Client: The target is a PRC-barrel domain-containing protein from Paracoccaceae: MTEDLIATTETVRASSVTGTDVFNLQGDKIGTVDDIVIDKKSGAARYAVMSFGGFFGIGETYHPLPWEKLSYDSRLAGFVVDLDKQKLEAAPRFERGNDPDWRDPRFAADLRMYYGIPPML
The starting nanobody, numbered sequentially, is: QVQLVESGGGLVQPRGSLRLSCAASGFTFSDYYYSWYRQAPGKEREMVSTIFVSASNKNYSDSVKGRFTISRDNAKNTVYLHMNSLKPEDTAVYYCNANNDRDNPWGQGTQVTVSS

Structure prediction before any mutation:
């Protein structure tokens, strides 16, 4: 498998996206993609779930990131987002076993407002 | 016009408590999430706590977790920060911030001073 399929193809397997590092604009690693939340009706990726901290799922905090805010950078071999430490601390987040209701429009609105995504539907 | 007015700051002894209030006007209060930020002299402004619209979701910085509590009262258009077990390092100007997908207004701040 080529090490940069995410940057070089229009489609990727979800297994190639999970485990990919996430960086801030300064190039510091801030987490790793743990999962992708997909809209059942359209098949679209809605969120990347980034993990931060912990050890093999123990003590980890999860941050849902709107898919459209992720930019892949082949030099870093990972996703880049505009999240400094204070933004990350304030962001919507959850602990293992306490997933948000991914279909709740209020949850989607909080993420849209937080990450600066224009209203869509 | 959108306005946020903080109040409740003051001088308090270590291990004391204060309640800050942030009164909002000129917009639909329930359409925003709210944060408290603070800035001490010579330091960067830092996030203290955030309260979201959905599910009463709340976040706290590590430096205040367990000591501060954020809440919102949609009927009174007010956000609160209950500060307990105050320490000298909590001394700062505290700012209220509202945010949504359209704008990001800030209050003018209220001074909190913790001294022995």
């Amino acid at each position: 498998m080529t090490e940069d399929l995410i940057a070089t193809t229009e489609t990727v397997r979800a297994s190639s996206v999970t485990g990919t590092d996430v960086f801030n604009l300064q190039g510091d690693k801030i987490g790793t993609v743990d999962d992708i939340v997909i809209d059942k009706k359209s098949g679209a990726a809605r969120y990347a779930v980034m993990s931060f901290g912990g050890f093999f799922g123990i003590g980890e905090t999860y941050h849902p990131l709107p898919w459209e805010k992720l930019s892949y950078d082949s030099r870093l071999a990972g996703f880049v987002v505009d999240l400094d430490k204070q933004k990350l601390e304030a962001a919507p987040r959850f602990e293992r076993g306490n997933d948000p209701d991914w279909r709740d429009p209020r949850f989607a609105a909080d993420l849209r407002m937080y990450y600066g995504i224009p209203p869509m539907l | 016009q959108v306005q946020l007015v903080e109040s409740g700051g003051g001088l308090v002894q270590p291990r004391g408590s204060l309640r800050l209030s942030c009164a909002a006007s000129g917009f639909t209060f329930s359409d925003y999430y709210y944060s408290w930020y603070r800035q001490a002299p010579g330091k960067e402004r830092e996030m203290v706590s955030t309260i979201f619209v959905s599910a009463s979701n709340k976040n706290y910085s590590d430096s205040v977790k367990g000591r501060f509590t954020i809440s919102r009262d949609n009927a009174k258009n007010t956000v609160y920060l209950h500060m307990n077990s105050l320490k000298p390092e909590d001394t700062a100007v505290y700012y209220c911030n509202a945010n949504n997908d359209r704008d990001n207004p800030w209050g003018q701040g209220t001074q909190v001073t913790v001294s022995s």

Consultant: Every structure and binding effect here is a computed prediction, plausible but unmeasured.

Client: What does changing the binder's phenylalanine 52 to tryptophan do, in CDR2?

Consultant: Predicted binding is far stronger. The starting design has no reliable pose, whereas Trp52 settles against the target's Ala91, Pro92, Asp110 and Tyr114. The larger ring probably spans this patch more fully. This mutant becomes the parent sequence.

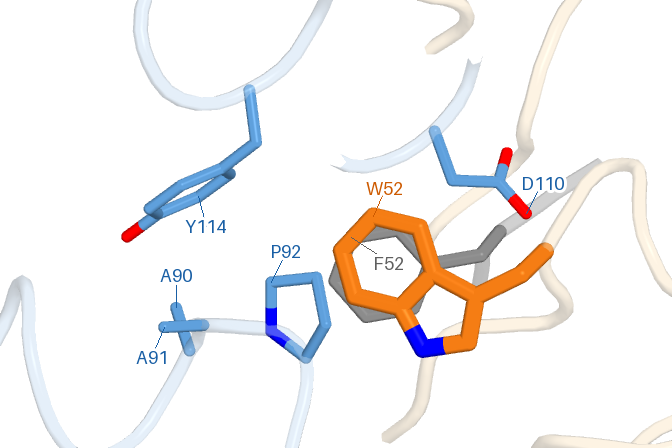
Phenylalanine 52 to tryptophan near target Ala91, Pro92, Asp110 and Tyr114, with the old side chain gray, the new orange and target residues blue. In every panel, a dashed line is a polar contact in that particular model; the discussion ignores those that don't recur across predictions.

Client: And serine 54 to threonine with asparagine 59 to serine, both in CDR2?

Consultant: The pair is predicted to be very damaging. In the parent sequence, Ser54 touches target Arg106 and Phe107 and hydrogen-bonds to Asp110 through backbone and side chain. Asn59 hydrogen-bonds to the target backbone at Ala90 and Ala91. The mutant has no dependable pose, and either substitution could be responsible.

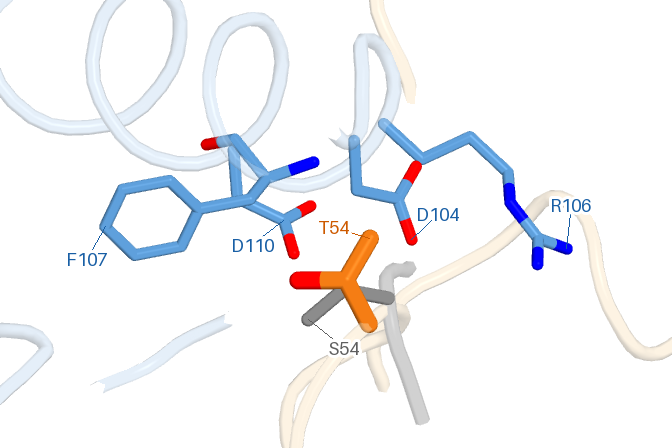
Serine 54 to threonine near target Arg106, Phe107 and Asp110.

Client: What about serine 54 to valine with asparagine 57 to arginine?

Consultant: This mutant is predicted to bind much worse, with no convincing placement. Valine lacks the hydroxyl that Ser54 offers target Asp110. Asn57 only grazes target Pro92 and Arg93, but an arginine there might repel Arg93.

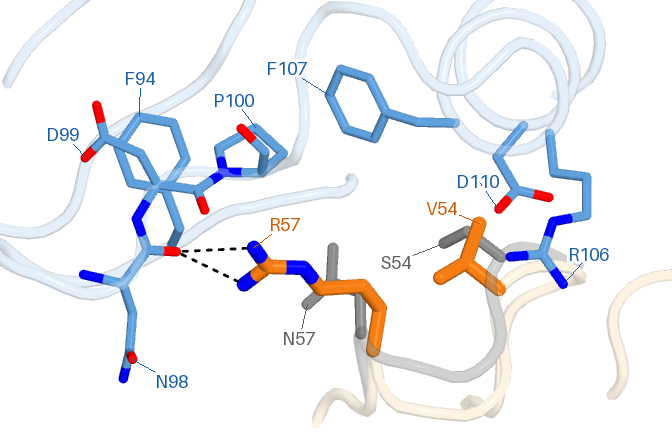
Serine 54 to valine and asparagine 57 to arginine, with target residues including Arg106, Phe107 and Asp110.

Client: Valine 53 to arginine, also in CDR2?

Consultant: That is predicted to diminish binding sharply. Val53 rests against target Arg106 and Asp110, and its backbone hydrogen-bonds to Asp110. The pose becomes uncertain, perhaps because a long, positive side chain is unwelcome beside Arg106.

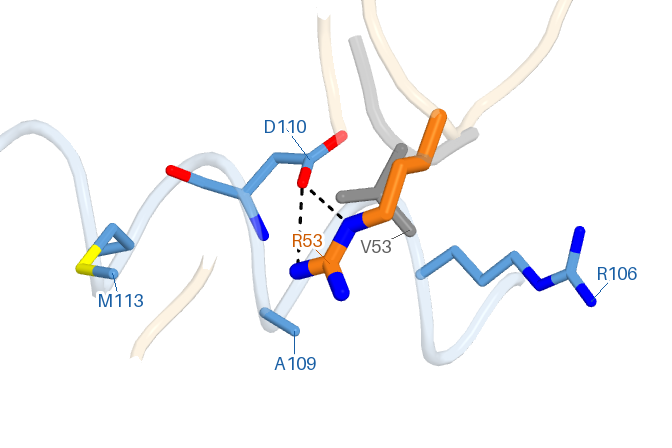
Valine 53 to arginine near target Arg106, Asp110 and Met113.

Client: Asparagine 57 to lysine, plus asparagine 99 to aspartate in CDR3?

Consultant: The mutant badly underperforms in silico and has no settled pose. Asn57 is peripheral and Asn99 merely brushes target Met113, so these contacts do little to explain the loss.

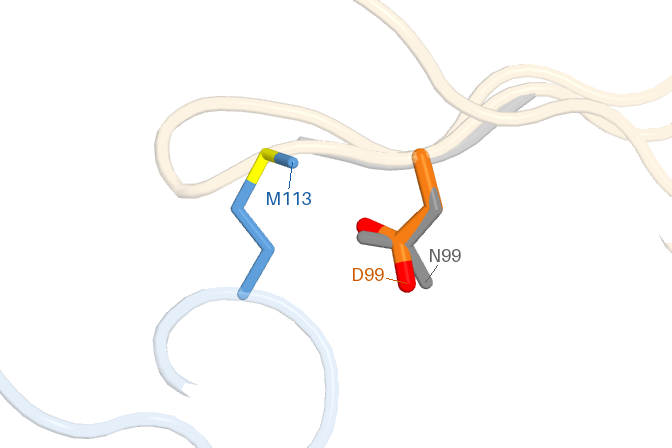
Asparagine 99 to aspartate, overlaid on the parent pose, near target Met113.

Client: How does tyrosine 33 to histidine fare, in CDR1?

Consultant: Predicted binding is much weaker. Tyr33 lies against target Met113 and Tyr114, and with histidine no clear pose emerges. A smaller, more polar ring probably covers those largely hydrophobic side chains less well.

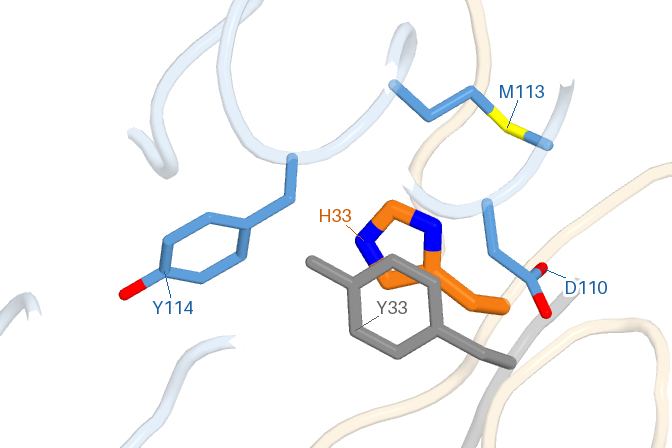
Tyrosine 33 to histidine near target Met113 and Tyr114.

Client: Aspartate 31 to leucine in CDR1, with asparagine 57 to aspartate?

Consultant: Together they are predicted to be highly damaging, leaving the placement unresolved. Asp31 only skims target Met113, and Asn57 is similarly marginal, so the contacts offer no clear cause.

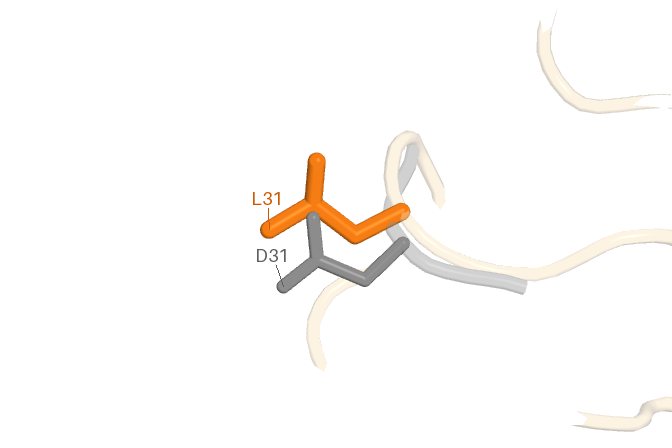
Aspartate 31 to leucine, overlaid on the parent pose, with no target residue close enough to draw.

Client: Asparagine 59 to phenylalanine, with asparagine 100 to aspartate in CDR3?

Consultant: This pair is predicted to bind far worse, without a reliable pose. Phenylalanine cannot reproduce Asn59's hydrogen bonding to the target backbone, and aspartate puts a charge where Asn100 meets target Met113. Either could be costly.

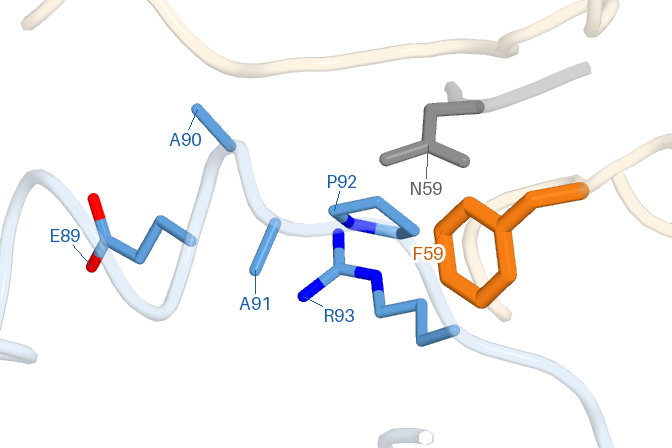
Asparagine 59 to phenylalanine near target Ala90, Ala91 and Pro92.

Client: What happens with aspartate 101 to asparagine, in CDR3?

Consultant: It is predicted to diminish binding greatly. Asp101 forms a salt bridge with target Arg112, and the mutant has no trustworthy pose. Asparagine is similar in shape but neutral, which suggests that the charge matters.

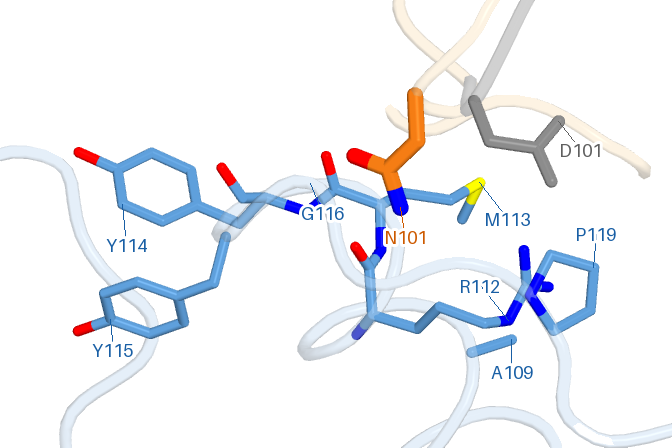
Aspartate 101 to asparagine, overlaid on the parent pose, near target Arg112, Met113 and Pro119.

Client: Tyrosine 33 to leucine with valine 53 to isoleucine?

Consultant: Predicted binding is far weaker, and the pose is uncertain. Leucine removes the flat ring facing target Met113 and Tyr114, while isoleucine adds bulk beside Arg106 and Asp110. Their effects cannot be separated.

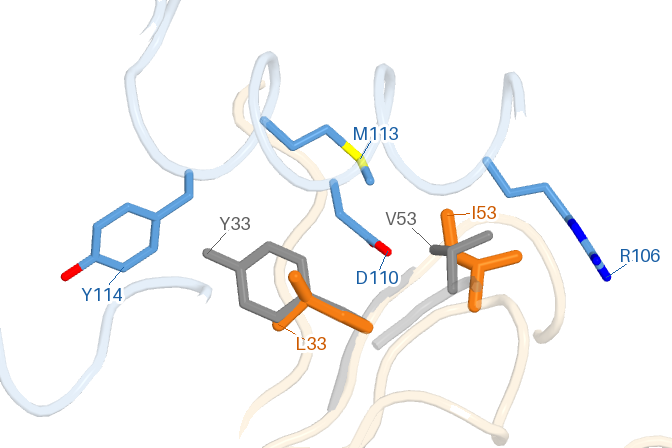
Tyrosine 33 to leucine and valine 53 to isoleucine, overlaid on the parent pose, near target Arg106, Asp110, Met113 and Tyr114.

Client: Tyrosine 33 to phenylalanine with asparagine 99 to alanine?

Consultant: The mutant underperforms heavily in silico, with no firm placement. The ring that meets target Met113 and Tyr114 survives, so tyrosine's hydroxyl may matter, although it has no modelled hydrogen bond to the target. Shortening Asn99 could equally be responsible.

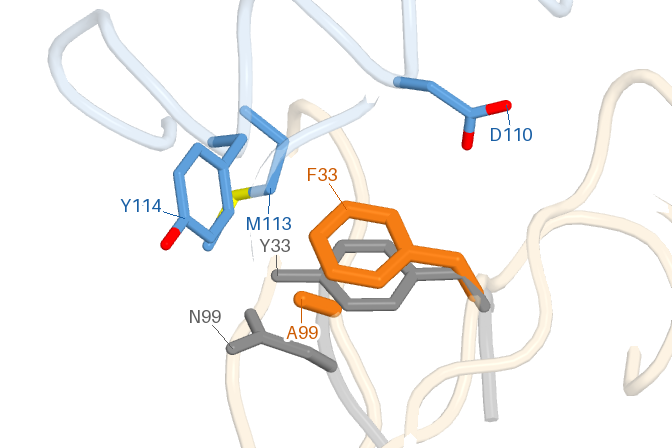
Tyrosine 33 to phenylalanine and asparagine 99 to alanine near target Asp110, Met113 and Tyr114.

Client: Valine 53 to asparagine with asparagine 99 to tyrosine?

Consultant: They are predicted to be very damaging, and no dependable pose remains. Asparagine makes the contact with target Arg106 and Asp110 more polar, while tyrosine might crowd the approach to Met113.

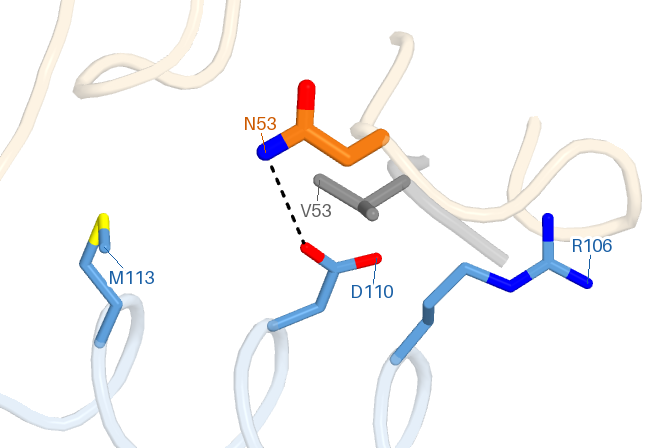
Valine 53 to asparagine near target Arg106, Asp110 and Met113.

Client: Suppose tyrosine 33 to phenylalanine accompanies valine 53 to arginine?

Consultant: That mutant is predicted to bind much worse, again without a clear pose. Arg53 alone has the same effect, possibly through its proximity to target Arg106, so this reveals little about Phe33.

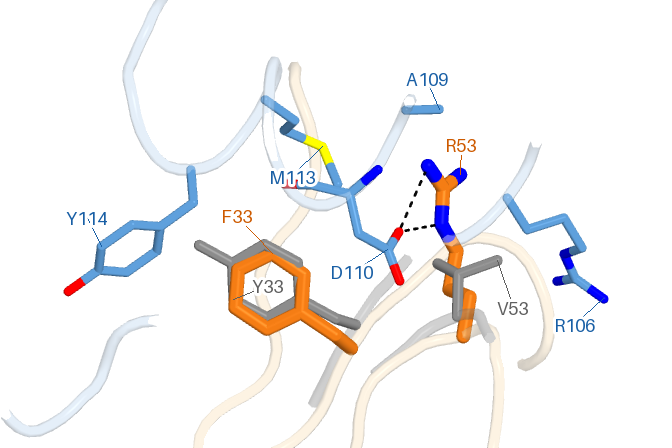
Tyrosine 33 to phenylalanine and valine 53 to arginine near target Arg106, Asp110, Met113 and Tyr114.

Client: And asparagine 100 to glycine?

Consultant: Predicted binding is weaker. Gly100 loses Asn100's contact with target Met113, and neighboring Asp101 loses its salt bridge to target Arg112. Glycine may leave CDR3 too flexible to hold that charge in position.

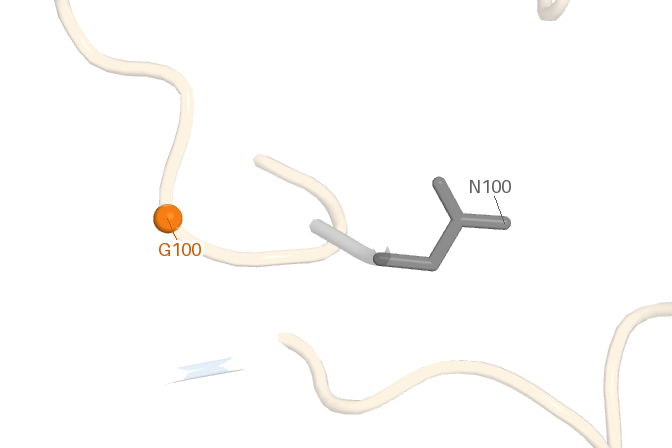
Asparagine 100 to glycine, with the old binder overlaid on the new pose and no target residue close enough to draw.

Client: Valine 53 to leucine with asparagine 100 to histidine?

Consultant: The pair is predicted to boost binding. Leu53 keeps valine's contacts with target Arg106 and Asp110, including the backbone hydrogen bond, and also reaches Met113, which His100 touches as Asn100 did. Ser54 loses its side-chain hydrogen bond to Asp110, but fuller coverage of the methionine may outweigh that. Neither substitution can be credited alone, and both join Trp52 in the parent sequence.

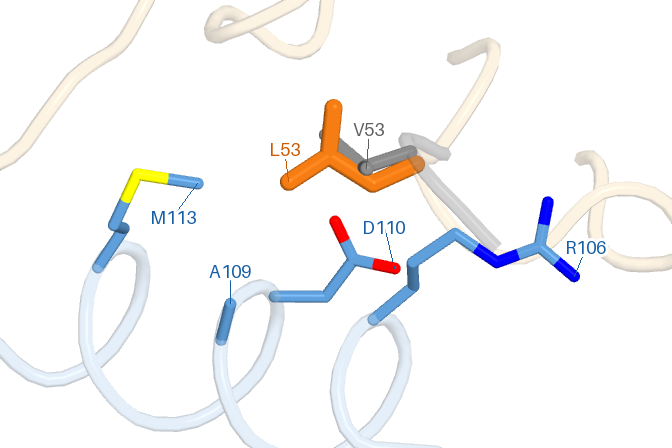
Valine 53 to leucine near target Arg106, Asp110 and Met113.

Client: Leucine 53 to histidine with serine 54 to threonine?

Consultant: This mutant underperforms in silico. His53 retains leucine's contacts and adds a hydrogen bond to target Asp110, and Asp101 gains contact with target Met113. However, Thr54 rests on target Arg106, giving up Ser54's contact with Phe107 and its backbone hydrogen bond to Asp110. Every mutant with a branched residue at 54 does poorly, suggesting limited room, though each carries another substitution.

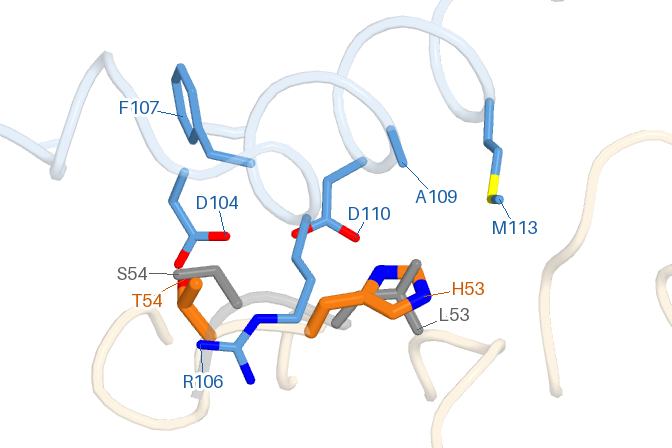
Leucine 53 to histidine and serine 54 to threonine near target Arg106, Phe107, Asp110 and Met113.

Client: Alanine 55 to glutamate in CDR2, with asparagine 99 to tryptophan?

Consultant: Predicted binding is much weaker, with no reliable placement. Ala55 has no lasting target contact and Asn99 hardly reaches target Met113. Tryptophan may be too bulky, but the contacts leave the cause open.

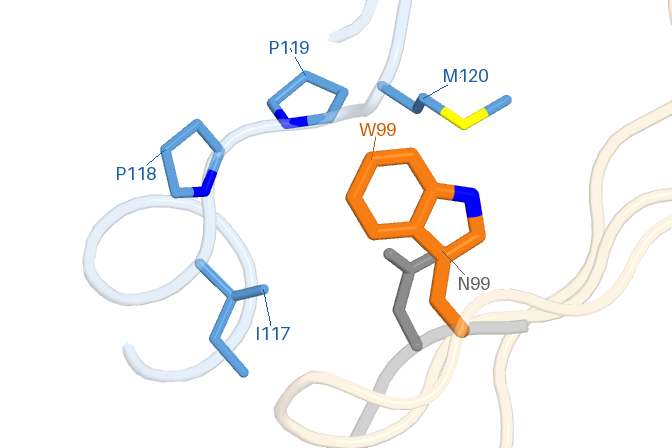
Asparagine 99 to tryptophan near target Ile117, Pro118, Pro119 and Met120.

Client: Asparagine 99 to lysine with aspartate 103 to threonine, both in CDR3?

Consultant: These are predicted to be advantageous. Lys99 lies against target Met113, which asparagine only brushed, plausibly using its long, flexible hydrocarbon stem. Asp101 also gains contacts with target Met113 and Pro119. Position 103 has no persistent target contact before or after, but could influence the loop's shape, so the gain belongs to the pair. Both are kept.

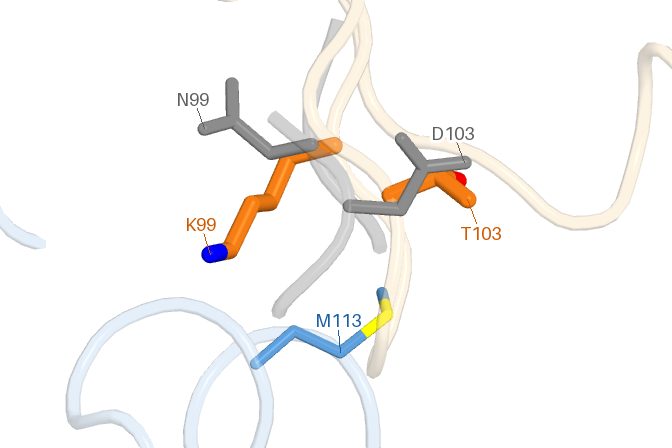
Asparagine 99 to lysine and aspartate 103 to threonine, with target Met113.

Client: Which design comes out best overall?

Consultant: That mutant, carrying Trp52, Leu53, Lys99, His100 and Thr103. It is predicted to bind far better than the starting design, with moderate confidence in its interface.

Its sequence is: QVQLVESGGGLVQPRGSLRLSCAASGFTFSDYYYSWYRQAPGKEREMVSTIWLSASNKNYSDSVKGRFTISRDNAKNTVYLHMNSLKPEDTAVYYCNAKHDRTNPWGQGTQVTVSS

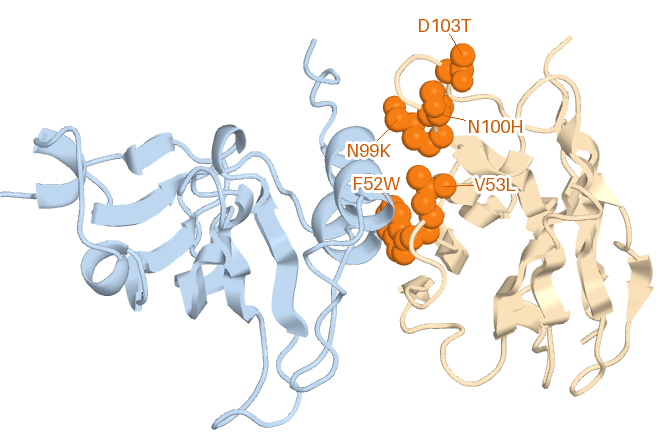
The final complex, with the target pale blue, the binder pale orange and side chains that differ from the start as orange spheres.

Client: What does this target want from a binder?

Consultant: The predictions favor tryptophan at binder position 52, spanning target Ala91, Pro92, Asp110 and Tyr114. They also favor surrounding target Met113 with Tyr33, a hydrophobic Leu53, and Lys99 and His100 in CDR3, although those last three only appear alongside other substitutions.

Among polar contacts, they favor a negative charge at 101 facing target Arg112, a small serine at 54 with the backbone of 53 and 54 bonded to target Asp110, and Asn59's amide against the target backbone at Ala90 and Ala91. The binder's framework supports the interface too: Glu44 hydrogen-bonds to target Gln86, Met47 rests on Glu89 and Ala90, and Tyr60's backbone bonds to Arg93.

The clearest things to avoid are arginine at 53, histidine at 33, glycine at 100 and neutralizing Asp101. Branched residues at 54, aromatics at 99 and charges at 57 also look unfavorable in the predictions, but that evidence comes only from paired substitutions.